# Nanobody variants against a YbgC/FadM family thioesterase

The target was a YbgC/FadM family acyl-CoA thioesterase from Eubacteriales.

Target sequence: MSNELSEKDFKEAISHNILTGESIKPYIRQAMYYETDQMAIIHHSNYIRWFEESRIDFLEQIGLGYDTLEAKGILIPVLGVTCEYKSSVKFNEKVLILPKIIIFNGIKLTIQYKVLDADSLSLKASGESGHCFVNKDFKPINMKKNYREVYDTLYSWVN

Starting nanobody, numbered sequentially along the chain: EVQLVESGGGLVQPGGSLRLSCAASGRTSSVVVKGWYRQAPGKGRELVAGIRGPVGNTGYADSVKGRFTISRDNAKNTLYLQMNSLRPEDTAVYYCAFAEFFIPFSDSRLYDYWGQGTLVTVSS

The predicted pose of the binder on its target:
């Protein structure tokens, strides 16, 4: 049932995404009724979940989905998240979430996010998440030495 | 704030070559995607080429693959478009555009900064 990637399939997925980087699609989602608060706007905590959705979607598109990385023994815990709110989002509005990798050195990964109204492109929120790379024993791993193909792919997307 | 100024446009014969330059100034260190667009009379803007990231991954419109090459000089904050084997249908105003976040090269709505354009005319 699960799609476990072979080493060949993994290399092919990474190569294809690098060669077709123009095909990266922005993450778009609809704001849900259960995400609203008493003021009838999206509760501020849900933006952090939206950052995660965007991060997972982006990594999947470049061949480094969380399930793929975890099958290789790579875990990516969150070290911290910040979010700044510029204007509210309401139920049924659509948002477009853009990521940007600003730090990747094999030990730390820092991603910035911009949440836009999908129609007007006005800025709704911005934020940042910090991550590190650990094995299944929660010990740091040397990505550059022991996971070179993953390292090279992530590095190719660093600002 | 980033400001973009294109140069290098002009009149050229079919089969000829031109090199466009896009000089960038301001806070260019935050930019991750750079592209060239063109707009022919009566038509919308269309992607010509894009480049992103530190390794310089590129993409091209099908109509220019093999003839046009996008490149950059980060030390000079300049983006280039080498245009070879020019055809009358390449006649357009050419624009450079920069974005601060990862976007598809072809989604012009998501670029943050645009130049004012430089005209390329291929006579025939």
């Amino acid at each position: 049932m699960s799609n476990e990637l072979s080493e060949k399939d993994f290399k092919e997925a990474i190569s294809h995404n690098i060669l077709t980087g123009e095909s990266i699609k922005p993450y778009i989602r609809q704001a849900m009724y259960y995400e609203t608060d008493q003021m009838a706007i999206i509760h501020h905590s849900n933006y952090i979940r939206w950052f995660e959705e965007s991060r997972i979607d982006f990594l999947e598109q470049i061949g480094l989905g969380y399930d793929t990385l975890e099958a290789k023994g790579i875990l990516i815990p969150v070290l911290g998240v910040t979010c700044e709110y510029k204007s509210s989002v309401k139920f049924n509005e659509k948002v477009l979430i853009l990521p940007k990798i600003i730090i990747f050195n094999g030990i730390k990964l820092t991603i910035q996010y911009k949440v836009l109204d999908a129609d007007s492109l006005s800025l709704k929120a911005s934020g940042e998440s910090g991550h590190c790379f650990v094995n299944k024993d929660f010990k740091p791993i040397n990505m550059k030495k022991n996971y070179r193909e993953v390292y090279d792919t992530l590095y190719s997307w660093v600002n | 704030e980033v400001q973009l100024v294109e140069s290098g446009g002009g009149l050229v014969q079919p089969g000829g070559s031109l090199r466009l330059s896009c000089a960038a100034s301001g806070r260019t260190s935050s930019v991750v995607v750079k592209g060239w667009y063109r707009q022919a009379p009566g038509k919308g803007r269309e992607l010509v080429a894009g480049i992103r990231g530190p390794v310089g991954n590129t993409g091209y419109a099908d109509s220019v693959k093999g003839r046009f090459t996008i490149s950059r000089d980060n030390a000079k904050n300049t983006l280039y478009l080498q245009m070879n084997s020019l055809r009358p249908e390449d006649t357009a105003v050419y624009y450079c555009a920069f974005a601060e976040f990862f976007i598809p090269f072809s989604d012009s709505r998501l670029y943050d900064y645009w130049g004012q354009g430089t005209l390329v005319t291929v006579s025939s």

All structures and binding effects described here were predicted by computation, and none was measured.

## E100G and F101M

The first variant changed neighboring residues in the nanobody's CDR3. E100 made a backbone hydrogen bond to target K100, and F101 packed against target L98, P99, K100, Q112, Y113 and K114. The pair ranked far worse than the starting design, which remained the incumbent. No reliable pose emerged. Glycine loosens a loop and methionine replaces a flat ring with a flexible chain, so either could have been responsible.

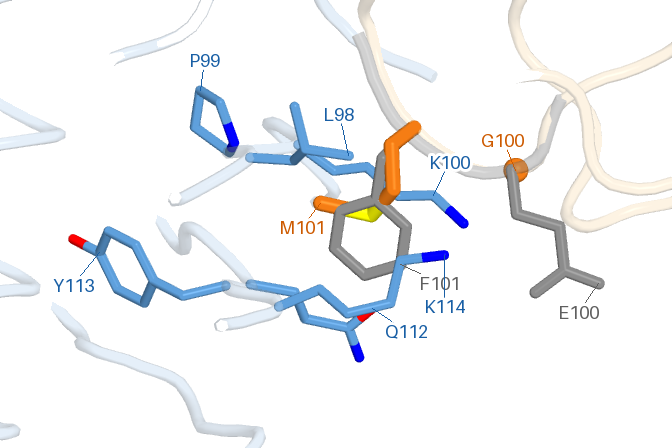
E100G and F101M overlaid on the earlier pose near target L98 to K100 and Q112 to K114, with old side chains in gray, new ones in orange and target residues in blue. Here and below, any dashes link polar atoms that lie close in one sampled model; the text counts only contacts that most of the models share.

## E100Q

This mutation removed the charge from nanobody E100, the backbone hydrogen-bond partner of target K100, while keeping its shape. It was predicted to be strongly deleterious, and the complex could not be modelled with confidence. A backbone bond does not explain such sensitivity to the side chain. The acid may have complemented nearby target lysines or helped organize CDR3.

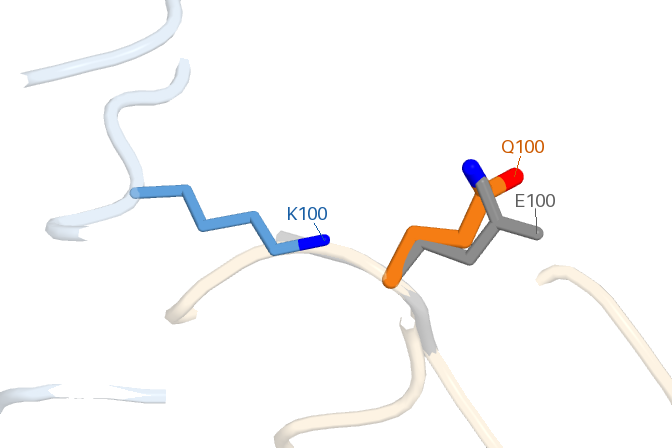
E100Q overlaid on the earlier pose beside target K100.

## S29G and F101W

In CDR1, S29 made a backbone hydrogen bond to target N159. Its replacement by glycine was combined with a larger ring at nanobody F101, which lay on the target strands around L98 and Y113. The variant ranked worse and had no dependable pose. Tryptophan may have been too bulky, although this pair alone could not separate the mutations.

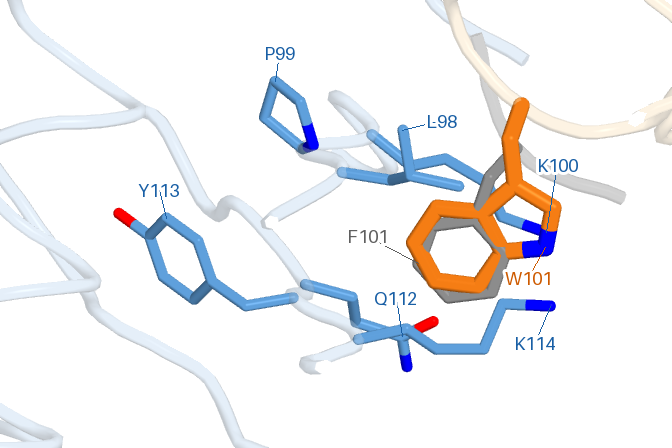
F101W with target L98, P99, K100, Q112, Y113 and K114.

## D112N

D112, late in CDR3, formed a salt bridge with target K114. Swapping it for asparagine was predicted to diminish binding sharply, and the nanobody's placement became uncertain. Asparagine is nearly the same size but neutral, which suggested that the charge pairing mattered.

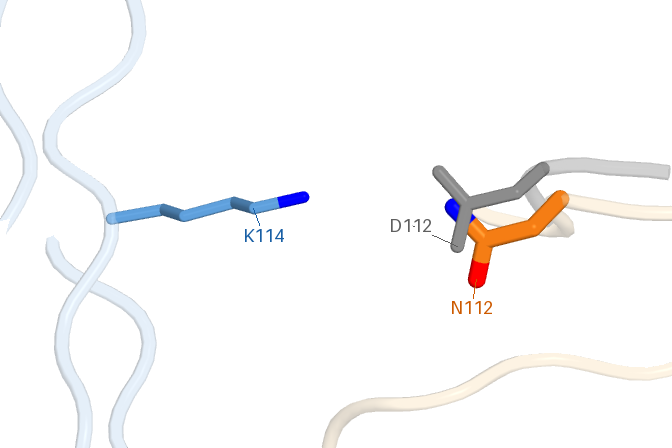
D112N beside target K114.

## P54R and S108P

P54 in CDR2 packed on Y155 and V158 near the target's C-terminus, while S108 in CDR3 had no consistent target contact. With both mutations the modelled interaction got stronger, and this variant became the incumbent.

R54 kept the packing and added a backbone-to-backbone hydrogen bond with target V158 and a hydrogen bond to the backbone of target N159. Unlike proline, arginine has a backbone NH and a long side chain that can donate hydrogen bonds, which plausibly suited this chain end. P108 made no steady contact but may have stiffened CDR3, so the credit could not be divided.

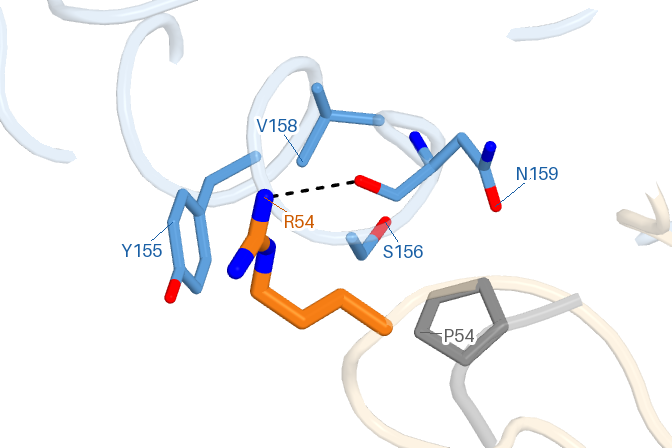
P54R with target Y155, S156, V158 and N159.

## F102W

In CDR3, F102 packed against target F58, K100, I101 and W157, and its backbone was hydrogen-bonded to that of target P99. Tryptophan here was computed to be unfavorable. It kept the P99 bond and gained one to the backbone of W157, but lost contact with I101. The larger ring may have fitted poorly enough to outweigh the added bond.

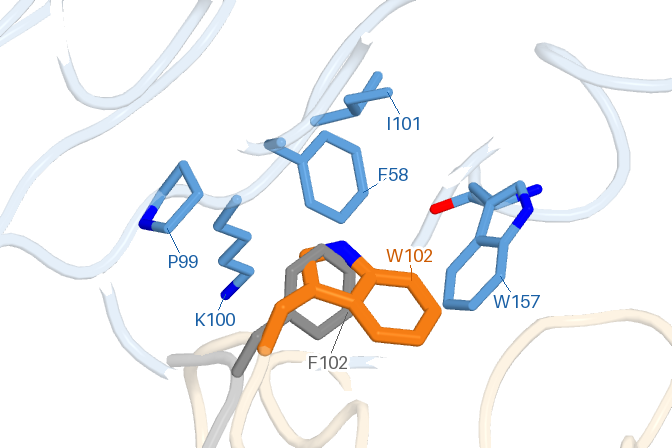
F102W among target F58, P99, K100, I101 and W157.

## F101L

Leucine replaced the nanobody ring that lay across target L98 to K100 and Q112 to K114. The variant ranked far worse, with no trustworthy pose. Since this mutation came alone, it indicated that hydrophobicity was not enough: a short, branched side chain probably could not cover the strands as phenylalanine did.

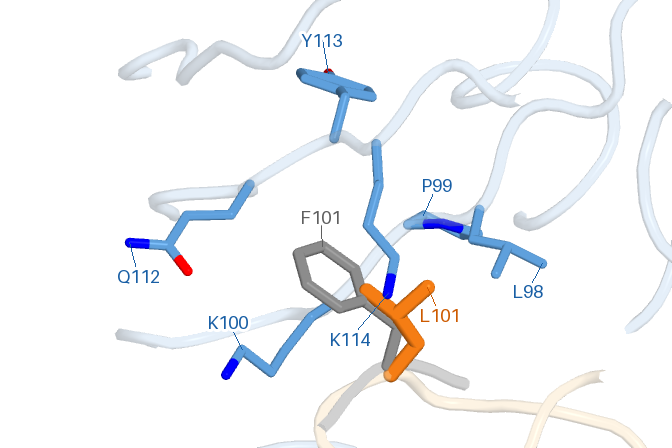
F101L overlaid on the earlier pose with target L98 to K100 and Q112 to K114.

## N57Y

N57 in CDR2 only grazed target S156. Tyrosine was predicted to be neutral, and the incumbent was kept. The new ring found no lasting contact, so it apparently added nothing at a position with little to lose.

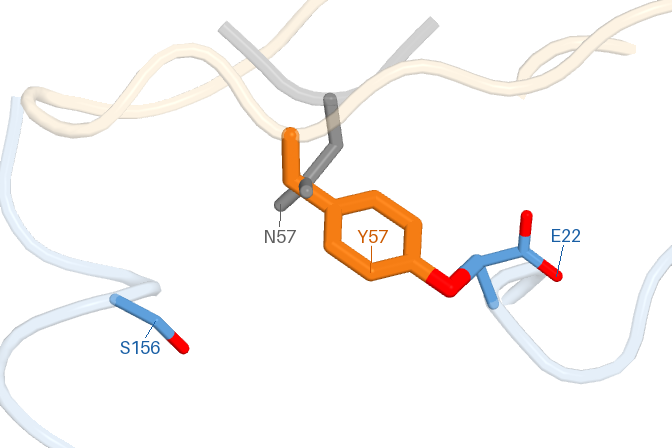
N57Y near target E22 and S156.

## F105L

In the incumbent, F105 of CDR3 had no persistent contact with the target. With leucine in its place, the modelled interaction got weaker. L105 had no persistent contact either, so the contacts did not explain the result. The ring may have supported the loop's own shape.

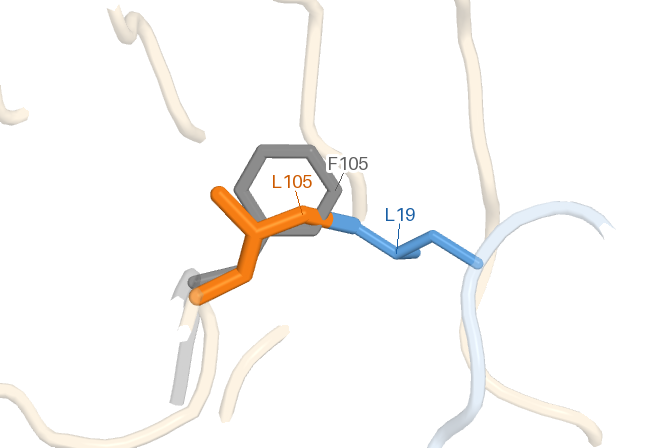
F105L near target L19.

## F101Y and L110F

These CDR3 mutations added a hydroxyl to F101, on the target strands around L98 and Y113, and enlarged L110, which packed on target L121. Together they were computed to be highly unfavorable, and no convincing pose was found. A buried hydroxyl without a partner or crowding at L121 could each have caused this.

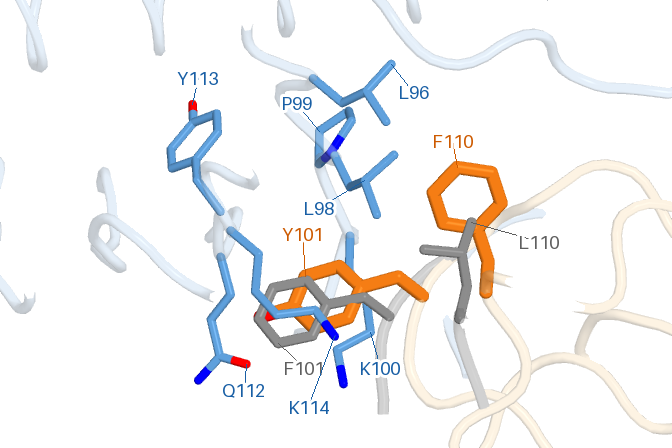
F101Y and L110F with target L96, L98 to K100 and Q112 to K114.

## S29G

This time nanobody S29, with its backbone hydrogen bond to target N159, was changed alone. The variant ranked about the same and was not carried forward. G29 merely brushed N159, so the bond seemed dispensable. This pointed to F101W as the likelier cause of the earlier paired loss, although the incumbent had changed in between.

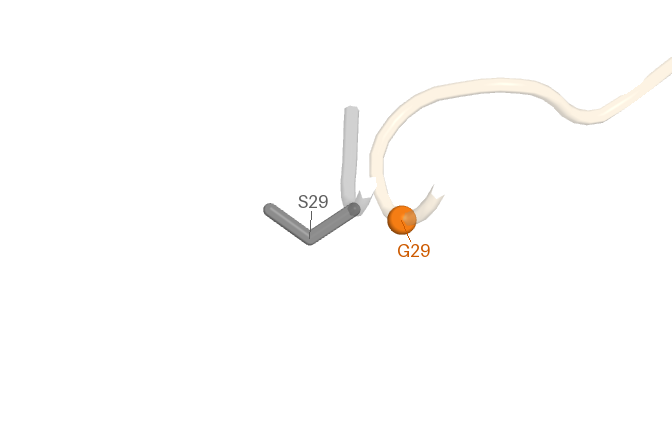
S29G, with no target residue near enough to be drawn.

## F102H

Histidine put a smaller, polar ring in place of nanobody F102, which touched target F58, K100, I101 and W157 and bonded to the P99 backbone. The mutation was predicted to boost binding and entered the incumbent.

H102 no longer packed on target K100 or I101, but kept F58, W157 and the P99 bond, and added a hydrogen bond to the backbone of W157. Tryptophan had made that bond too, so the bond alone could not account for the gain. The site appeared to favor a compact ring that could supply it without crowding.

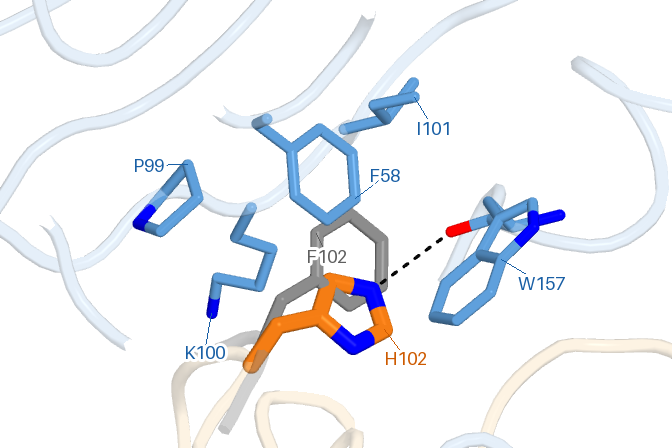
F102H among target F58, P99, K100, I101 and W157.

## V55G and N57R

In CDR2, V55 packed on target Y155 and S156, and N57 made only slight contact with S156. The double mutation was predicted to be beneficial and became the new incumbent.

G55 traded side-chain packing for a backbone-to-backbone hydrogen bond with target S156. R57 packed on target E22 and W157, formed a salt bridge with E22 and hydrogen-bonded to S156. Elsewhere, nanobody R109 gained packing on target L121, and F105 lost a contact it had by then made with target G21. Glycine probably let the loop approach more closely, while arginine offered reach and a charge that tyrosine had lacked. Neither mutation was tested alone.

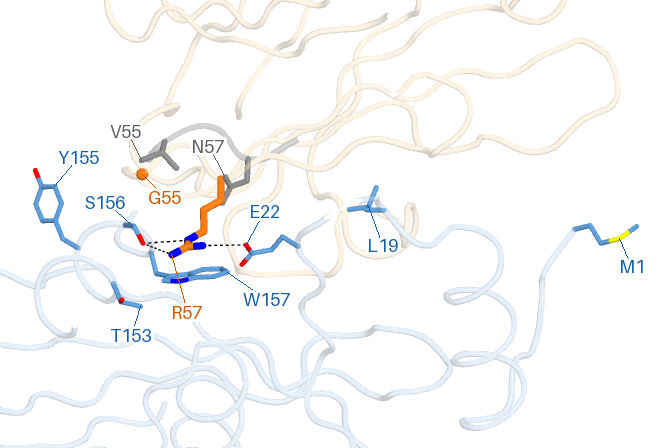
V55G and N57R with target L19, E22, T153, Y155, S156 and W157.

## R57I and R109F

Both nanobody arginines were exchanged for hydrophobic residues. R57 engaged target E22, S156 and W157, and R109 in CDR3 packed on target F10 and L121. The variant ranked worse. I57 still packed on S156 and W157 but lost the salt bridge and hydrogen bond, while F109 left F10 and scarcely reached L121. Either loss could have contributed.

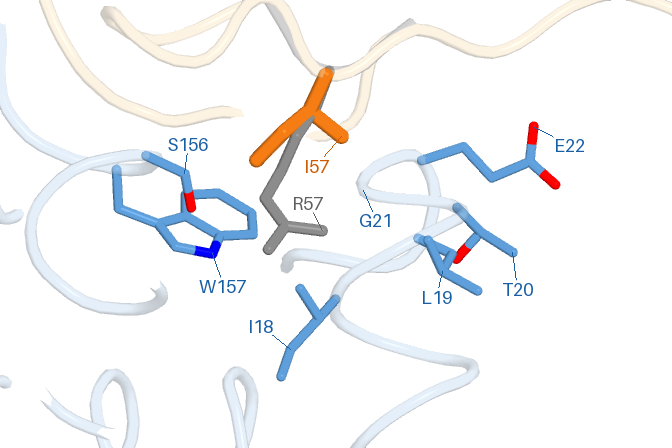
R57I near target I18 to E22, S156 and W157.

## R54M and P104V

In the incumbent, nanobody R54 packed on target Y155 and hydrogen-bonded to it and to the backbones of S156, V158 and N159. P104 in CDR3 rested on target P26. Replacing both was predicted to diminish binding severely, leaving the pose unresolved. Methionine lacks arginine's side-chain donors and valine lacks proline's backbone constraint, so both were plausible causes.

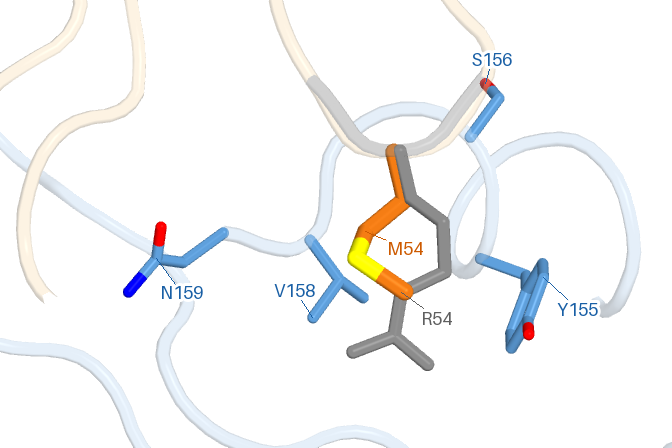
R54M overlaid on the earlier pose with target Y155, S156, V158 and N159.

## S30T and F101R

S30 in CDR1 made a backbone hydrogen bond to target K100, and nanobody F101 still covered the strands around L98 and Y113. This variant ranked far worse and adopted a different pose. T30 had no steady contact, while R101 packed on target K25 and hydrogen-bonded to the backbone of P26. A positive charge was probably ill suited to a patch flanked by target K100 and K114, though S30T may have contributed.

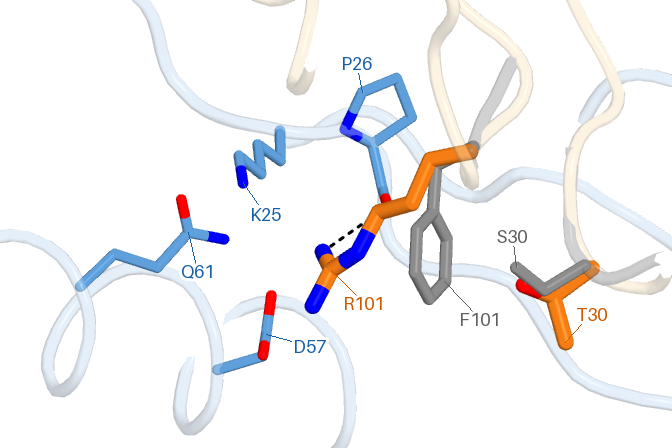
S30T and F101R with the old nanobody overlaid on the new pose, near target K25, P26, D57 and Q61.

## The resulting design

The best design carried P54R, V55G, N57R, F102H and S108P. It ranked far better than the start and had a confidently predicted interface.

Final sequence: EVQLVESGGGLVQPGGSLRLSCAASGRTSSVVVKGWYRQAPGKGRELVAGIRGRGGRTGYADSVKGRFTISRDNAKNTLYLQMNSLRPEDTAVYYCAFAEFHIPFSDPRLYDYWGQGTLVTVSS

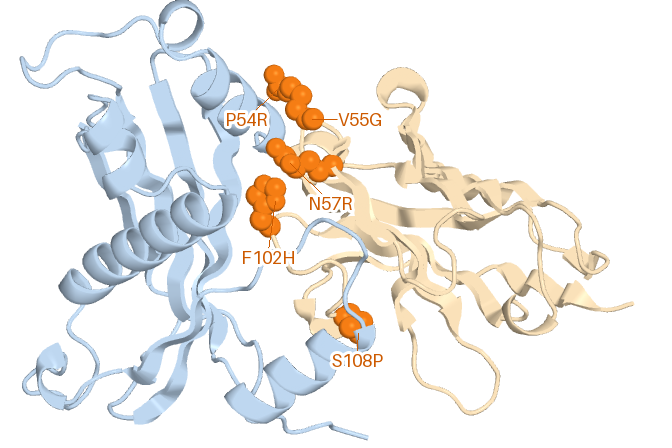
The whole final complex, with the target in pale blue, the nanobody in pale orange and the changed side chains as orange spheres.

## What this target favored in a binder

The predictions favored a CDR3 anchored by phenylalanine at nanobody position 101, lying across target L98 to K100 and Q112 to K114. Every variant that replaced it ranked lower, although only leucine was tested alone. They also favored acids at nanobody positions 100 and 112, the latter paired with target K114, since even the matching amides were strongly unfavorable. At nanobody position 102, beside target F58 and W157, compact, hydrogen-bonding histidine ranked above phenylalanine, and bulky tryptophan below it.

In CDR2, the predictions favored polar contacts with the target's C-terminal stretch, Y155 to N159. These came from arginine at 54, glycine at 55 and arginine at 57, which also reached target E22. That evidence rested on paired mutations, as did the case for keeping nanobody S30, P104, P108, R109 and L110.

The changes to avoid were neutralizing the CDR3 acids, replacing F101, enlarging position 102 and, less certainly, making the interface arginines hydrophobic. Nanobody F105 was also preferred over leucine despite its variable contacts, whereas position 29 tolerated glycine.